# Mutating an antibody Fv against CbiX

The antibody covered a patch of helix and loop on the cobalamin biosynthesis protein CbiX, from an unclassified Candidatus Omnitrophota bacterium. Lysines and a glutamate lay there among small nonpolar residues and a tyrosine.

Target sequence, possibly a single domain: MKHFLVVSHGSRSPKTKQEMTALVAKLKEKVRSGQVSYAFLEIESPSIPQAVDNSVKEGAAEIVLVLNFLNPGRHVDEDVPRIVQEAQKKYPKVSFRITQPVGQHSKIVDLFLDMM

Starting antibody: VH: QVQLQQSDAELVKPGASVKISCKASGYTFTDYKMHWAKQKPEQGLEWIGYIEPVTGETKYNEKFKGKATLTADKSSSTAYMQLNSLTSEDSAVYFCKRGRIDHWGQGTTLTVSS VL: DIQMTQSPASLSVSVGETVTITCRASENIEFPLAWYQQKQGKSPQLLVYAADVLEDGVPSRFSGSGSGTQYSLKINSLQSEDFGSYYCQHLKDLPLTFGGGTRLEIK

Predicted complex (target, then binder):
């Protein structure tokens, strides 16, 4: 079973979790198979380790971390991979994949043009 | 501390309905699905279904469609299971549980007797 | 629906012995399988998930193994507090069916 974790930085604003809840609900409507949830790198819960543990307890055999970041950087290049590396040690049978940041997707320019 | 507090044991007549409550504390209620299971003393455990509190989405074991109705109240962090058209086959202990395998409530004993 | 065949149905053993309980799935479930302990009059408690991952706080004398259709729970050096019922449950697809249970009695 495949589980998608939409990963965001986290913030002190309660609106951040509300926005992620809405995004995840819309993704669930369009994903054909698998489960979708969210996780936060910092500040808010669930943390990435907590969300991974919950996904495995929910029966995930494959976990895809979908990076809701605009840019590469320390979080993308170091922090998330390090967290996943520890998760892989805990769950040797689970397949992990980390996407590029959403801001690096080829459609990002089209999105900016639609907003302009 | 995660706690799931279920409503008290029920003694009811055949044909009636009952609504079992499950009050959650110690975690963010809307972050987890709430599952329900049935246990008869000599027939083991059966998965009934789940509700996702944030959306109201439900999924049921086909065996329990029409028998069980799952709801949730986000403001009180409480999940509910209504059992309709009760028969003696519905006499069991019913558990709520957080997620597929996580924390279990203490159980609610339902006795359906004429 | 995926059916879980659990064996043995009951077992009487002495403290200090090693016990193995098995579950067979009617089709490949990969590895999402949980084991529970239930003491009389109590709710089930998680021991193992993902076939072989021990839940926090569970004694290391418990271990799970298996993949595909064959799974086992092993209890090394049985203690008096280990008596009760044990259940497996697959988490592959809905419905999430349980094994029939194993009643473990201590001689």
């Amino acid at each position: 079973m495949k589980h998608f974790l939409v990963v965001s930085h986290g913030s002190r604003s309660p609106k951040t979790k509300q926005e992620m809840t809405a995004l995840v609900a819309k993704l669930k409507e369009k994903v054909r198979s698998g489960q979708v949830s969210y996780a936060f790198l910092e500040i808010e819960s669930p943390s990435i380790p907590q969300a991974v543990d919950n996904s495995v307890k929910e029966g995930a055999a494959e976990i895809v971390l979908v990076l809701n970041f605009l840019n590469p950087g320390r979080h993308v290049d170091e922090d998330v991979p390090r967290i996943v590396q520890e998760a892989q040690k805990k769950y040797p049978k689970v397949s992990f994949r980390i996407t590029q940041p959403v801001g690096q997707h080829s459609k990002i320019v089209d999105l900016f043009l639609d907003m302009m | 501390q995660v706690q799931l507090q279920q409503s008290d044991a029920e003694l009811v007549k055949p044909g009636a309905s009952v609504k079992i409550s499950c009050k959650a504390s110690g975690y963010t209620f809307t972050d987890y699905k709430m599952h329900w299971a049935k246990q008869k003393p000599e027939q083991g455990l059966e998965w009934i279904g789940y509700i996702e509190p944030v959306t109201g989405e439900t999924k049921y074991n086909e065996k329990f469609k029409g028998k069980a109705t799952l709801t949730a109240d986000k403001s009180s962090s409480t999940a509910y299971m209504q059992l309709n058209s009760l028969t003696s086959e519905d006499s069991a202990v019913y558990f709520c549980k957080r997620g597929r395998i996580d924390h279990w409530g203490q159980g609610t004993t339902l006795t359906v007797s004429s | 629906d995926i059916q879980m065949t659990q064996s043995p149905a009951s077992l009487s053993v002495s403290v200090g012995e090693t016990v193995t309980i098995t579950c067979r799935a009617s089709e490949n479930i990969e590895f999402p399988l949980a084991w529970y302990q239930q003491k009389q009059g109590k709710s089930p408690q998680l021991l193992v998930y993902a076939a072989d991952v021990l839940e926090d706080g569970v004694p290391s004398r418990f271990s799970g193994s298996g993949s595909g259709t064959q799974y086992s729970l092993k209890i090394n050096s049985l203690q008096s507090e280990d008596f009760g019922s044990y259940y497996c449950q697959h988490l592959k697809d809905l419905p999430l069916t349980f094994g029939g249970g194993t009643r473990l009695e201590i001689k």

All structures and binding outcomes here came from computation, and none was measured. Residues are numbered sequentially along each chain. Each design was made from, and compared with, the best one so far, called the incumbent.

## Design 1: light-chain Tyr49→Phe

Light-chain Tyr49→Phe was predicted to be neutral. This framework ring still lay against target Val56, Lys57 and Tyr91, but lost its hydrogen bond to Tyr91. The hydroxyl seemed dispensable, although a new salt bridge from heavy-chain Asp102 to target Lys57 may have compensated. The starting antibody remained the incumbent.

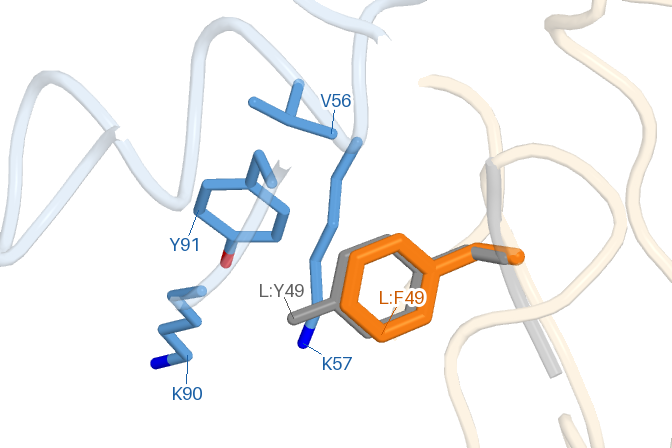
Light-chain Tyr49→Phe near target Val56, Lys57 and Tyr91, with the old side chain gray, the new one orange and target residues blue. In every panel, a dashed line is a polar contact in that particular model; some don't hold up in repeat predictions, and the text doesn't count them.

## Design 2: heavy-chain Asp31→Tyr and light-chain Pro32→Leu

With heavy-chain Asp31→Tyr and light-chain Pro32→Leu, predicted binding improved. In CDR-H1, the tyrosine traded a salt bridge to target Lys17 for packing against Ser37, Tyr38 and Pro46, plus a hydrogen bond to the Tyr38 backbone. In CDR-L1, leucine touched target Gly59 as proline had. The broader aromatic contact was a plausible cause, but neither mutation was tested alone. Both entered the incumbent.

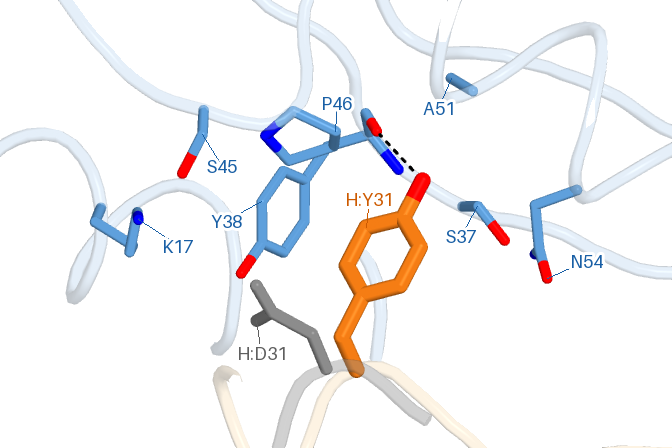
Heavy-chain Asp31→Tyr with target Lys17, Ser37, Tyr38 and Pro46.

## Design 3: heavy-chain Ile101→Asp

Heavy-chain Ile101→Asp made the modelled interaction much weaker. The CDR-H3 isoleucine had rested on target Lys57, which aspartate hardly reached. Neighboring heavy-chain Arg100 also lost its hydrogen bonds to target Glu58. In this loop setting, the mutation apparently sacrificed packing without forming a charge pair, and it was dropped.

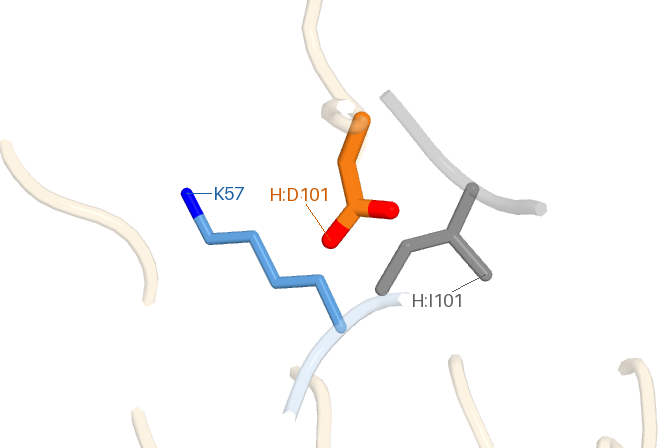
Heavy-chain Ile101→Asp near target Lys57, with the earlier antibody overlaid on the new pose.

## Design 4: heavy-chain Glu52→Phe and light-chain Tyr49→Arg

Combining heavy-chain Glu52→Phe with light-chain Tyr49→Arg was predicted to be strongly deleterious. No reliable pose emerged, so new contacts could not be read. The pair removed a CDR-H2 salt bridge to target Lys28 and put a positive charge where a ring had met target Lys57. Either could have been responsible, and neither was kept.

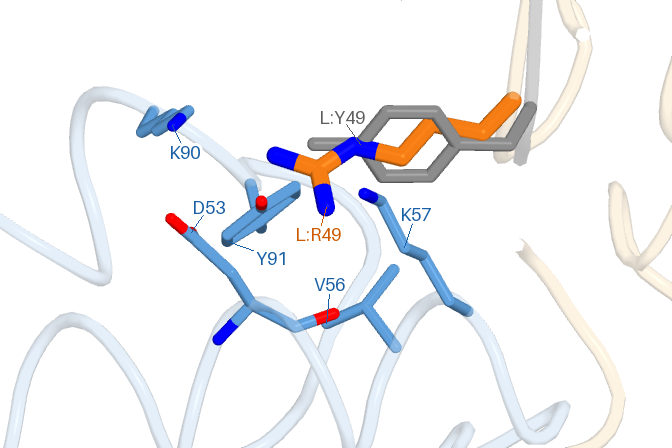
Light-chain Tyr49→Arg, overlaid on the incumbent's pose, near target Val56, Lys57 and Tyr91.

## Design 5: heavy-chain Tyr31→Val and Thr55→Phe

Predicted binding fell sharply with heavy-chain Tyr31→Val and Thr55→Phe. Valine retained contact with target Tyr38 but lost Ser37, Pro46 and the backbone hydrogen bond. In CDR-H2, threonine had only grazed target Lys28, whereas phenylalanine lay on helical Ala25 and Glu29. Blame could not be divided from this design alone, and the incumbent stood.

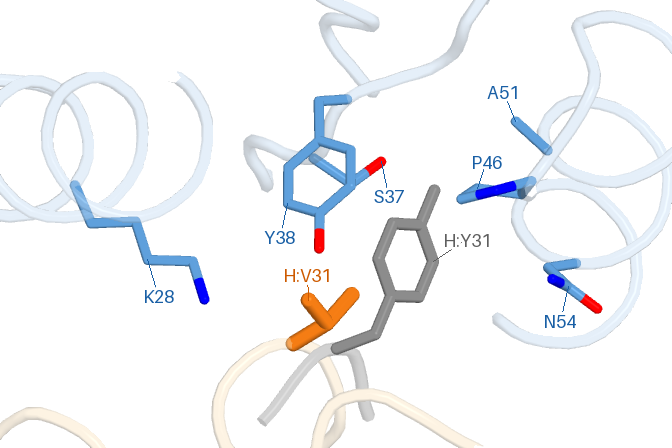
Heavy-chain Tyr31→Val with target Ser37, Tyr38 and Pro46.

## Design 6: heavy-chain Thr55→Phe

Alone, heavy-chain Thr55→Phe was predicted to diminish binding. The ring again reached target Ala25 and Glu29, while heavy-chain Val54 again lost Ala25, suggesting that the bulk displaced a neighbor. The mutation was discarded. Since the loss was smaller than in design 5, removing heavy-chain Tyr31 had probably carried its own cost.

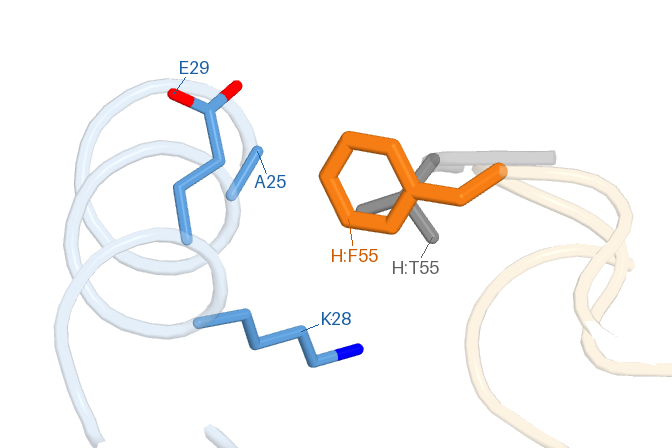
Heavy-chain Thr55→Phe beside target Ala25, Lys28 and Glu29.

## Design 7: heavy-chain Arg100→Gly

The modelled interaction got stronger with heavy-chain Arg100→Gly. Glycine gave up arginine's side-chain contacts with target Glu58 but preserved the backbone hydrogen bond. Heavy-chain Tyr32 and His35 gained hydrogen bonds to target Asn54 and Glu58, respectively. Removing a long side chain may have let the surrounding residues settle against this helix. The design became the incumbent.

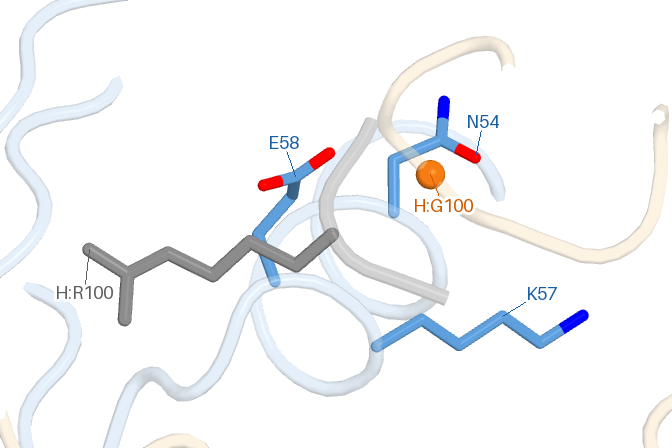
Heavy-chain Arg100→Gly near target Asn54, Lys57 and Glu58, with the earlier antibody overlaid on the new pose.

## Design 8: heavy-chain Ile101→Asp

Heavy-chain Ile101→Asp, now next to Gly100, was predicted to boost binding. In place of isoleucine's packing, aspartate formed a salt bridge with target Lys57 and a backbone hydrogen bond to Asn54. Heavy-chain Tyr31 moved off target Ser37 and Pro46, packed on Phe40, and switched its hydrogen bond to Glu44.

Only the glycine distinguished this antibody from design 3, so it probably gave the loop the room or flexibility to aim the aspartate. The mutation was carried forward.

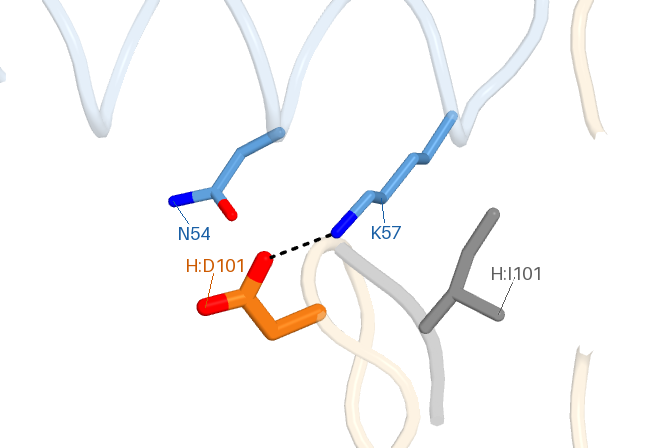
Heavy-chain Ile101→Asp with target Asn54 and Lys57, with the earlier antibody overlaid on the new pose.

## Design 9: heavy-chain Tyr31→Asp and Gly100→Ala

Heavy-chain Tyr31→Asp together with Gly100→Ala greatly reduced predicted binding. Aspartate regained target Lys17 and hydrogen-bonded to Ser45, but the contacts with Tyr38, Phe40 and Glu44 disappeared. Alanine held the backbone bond to target Glu58, yet heavy-chain Asp101 lost its bond to Asn54. Lost aromatic packing, a more constrained CDR-H3, or both could explain the result. Neither mutation was retained.

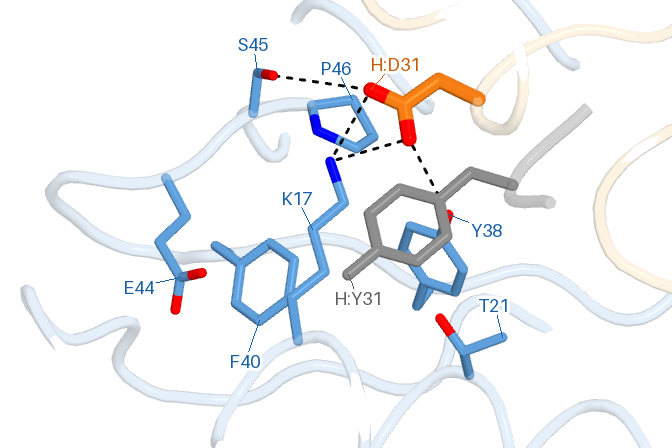
Heavy-chain Tyr31→Asp among target Lys17, Tyr38, Phe40, Glu44 and Ser45.

## Design 10: heavy-chain Val54→Ile

Heavy-chain Val54→Ile left predicted binding essentially unchanged. The longer CDR-H2 side chain stayed on target Lys28 and exchanged Ala25 for Thr21, one helical turn away. This looked like an even trade of nonpolar contacts, and valine stayed.

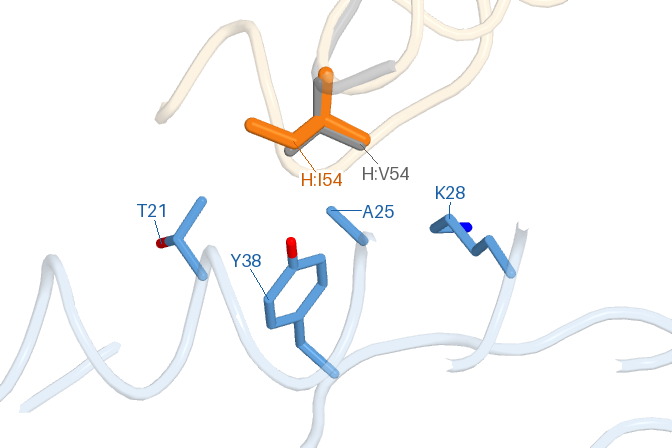
Heavy-chain Val54→Ile beside target Thr21, Ala25 and Lys28.

## Design 11: heavy-chain Tyr32→Arg and light-chain Tyr49→Ile

Heavy-chain Tyr32→Arg with light-chain Tyr49→Ile weakened the modelled interaction considerably. The CDR-H1 arginine touched target Asn54 instead of Pro46. Isoleucine kept target Lys57 and Tyr91 but lost Val56 and the hydrogen bond. Heavy-chain Asp101 also lost its bond to target Asn54. Two flat rings had gone at once, so their contributions could not be separated. The pair was set aside.

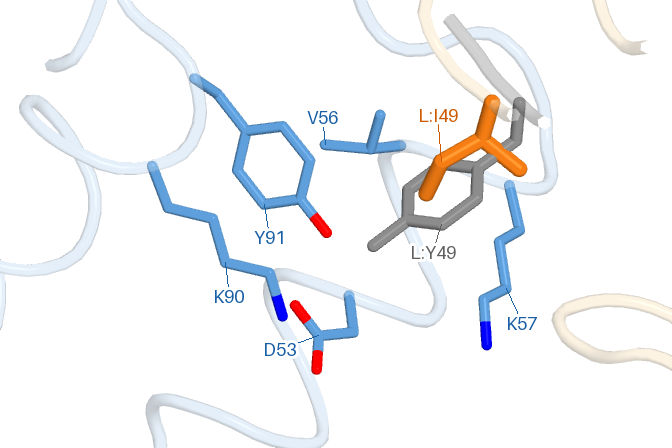
Light-chain Tyr49→Ile near target Val56, Lys57 and Tyr91.

## Design 12: heavy-chain Lys33→Leu and Asp101→Glu

The pairing of heavy-chain Lys33→Leu and Asp101→Glu was predicted to be highly deleterious. The CDR-H1 lysine had hydrogen-bonded to target Gln35 and paired with Glu58, while the aspartate had held Asn54 and Lys57. The antibody shifted, leaving leucine only brushing target Gln88 and glutamate brushing Arg97. Leucine cannot form a salt bridge and glutamate may have been too long, but neither effect was isolated. The incumbent stood.

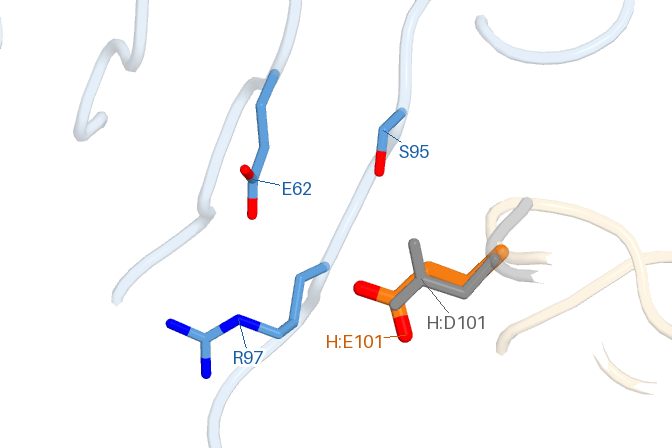
Heavy-chain Asp101→Glu near target Glu62, Ser95 and Arg97, with the earlier antibody overlaid on the new pose.

## Design 13: light-chain Tyr49→Lys

Light-chain Tyr49→Lys was predicted to diminish binding severely. The complex could not be placed with confidence, leaving no new contacts to inspect. Losing the ring against target Val56 and Tyr91 while adding a positive charge near Lys57 was a likely cause, consistent with the phenylalanine, arginine and isoleucine designs. Tyrosine stayed.

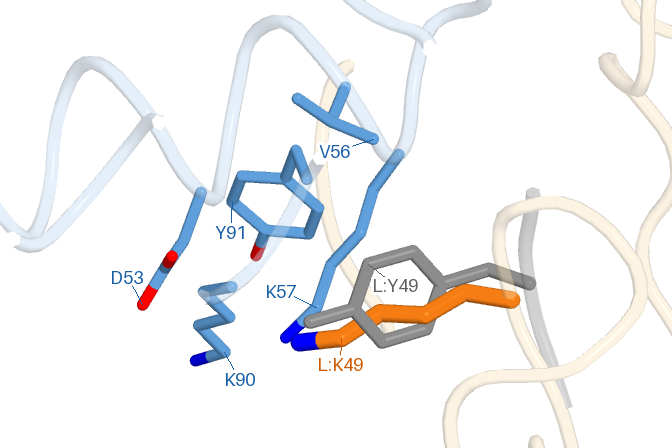
Light-chain Tyr49→Lys, overlaid on the incumbent's pose, near target Val56, Lys57 and Tyr91.

## Design 14: light-chain Asp52→Glu

Light-chain Asp52→Glu made no appreciable difference to predicted binding. Both acids formed a salt bridge from CDR-L2 to target Lys93, whose flexible side chain could presumably accommodate either length. Aspartate was retained.

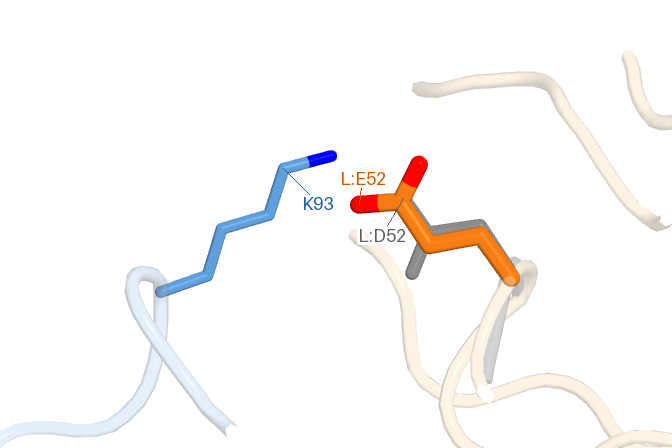
Light-chain Asp52→Glu with target Lys93.

## Design 15: heavy-chain Asp101→Trp

Heavy-chain Asp101→Trp reduced predicted binding. Tryptophan only skimmed target Lys57 and Glu58, losing the salt bridge and the backbone bond to Asn54. Heavy-chain Tyr31 returned to its earlier contacts around target Ser37 and Pro46. The large ring apparently could not replace a well-placed charge, and it was not adopted.

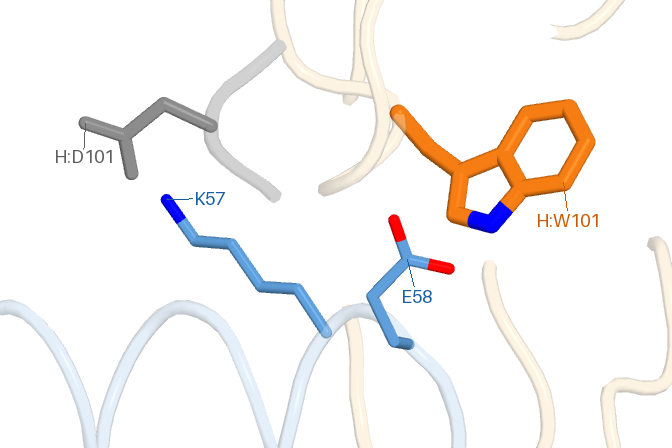
Heavy-chain Asp101→Trp near target Lys57 and Glu58, with the earlier antibody overlaid on the new pose.

## What this target wants from a binder

Design 8 was the best overall, with a confidently modelled interface and predicted binding far above that of the start. It carried heavy-chain Asp31→Tyr, Arg100→Gly and Ile101→Asp, plus light-chain Pro32→Leu.

Final antibody: VH: QVQLQQSDAELVKPGASVKISCKASGYTFTYYKMHWAKQKPEQGLEWIGYIEPVTGETKYNEKFKGKATLTADKSSSTAYMQLNSLTSEDSAVYFCKRGGDDHWGQGTTLTVSS VL: DIQMTQSPASLSVSVGETVTITCRASENIEFLLAWYQQKQGKSPQLLVYAADVLEDGVPSRFSGSGSGTQYSLKINSLQSEDFGSYYCQHLKDLPLTFGGGTRLEIK

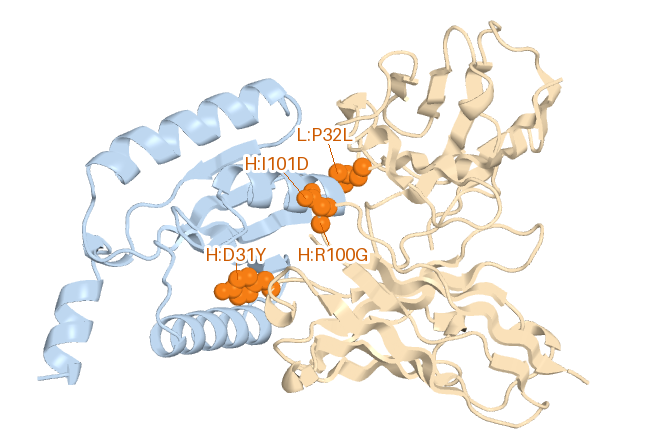
The final complex, with the target pale blue, the antibody pale orange and side chains that differ from the start as orange spheres.

The predictions favored heavy-chain Gly100 and Asp101 against target Asn54, Lys57 and Glu58, with the aspartate helping only once the glycine was present. They also favored aromatic rings at heavy-chain position 31, against target Tyr38 and Phe40, and at light-chain position 49, against target Val56, Lys57 and Tyr91.

Complementary charges completed the modelled interface. Heavy-chain Lys33 and Glu52 met target Glu58 and Lys28, while light-chain Asp52 and Glu55 met target Lys93 and Lys57. Light-chain Phe31, against target Ala61, Lys93 and Val94, added packing but was never varied. Either acid suited light-chain position 52, and valine or isoleucine suited heavy-chain position 54.

The predictions argued against a positive charge at light-chain position 49 and bulky rings at heavy-chain positions 55 and 101. Replacing heavy-chain Tyr32, Lys33 or Glu52 also looked risky, though each was changed only alongside another mutation.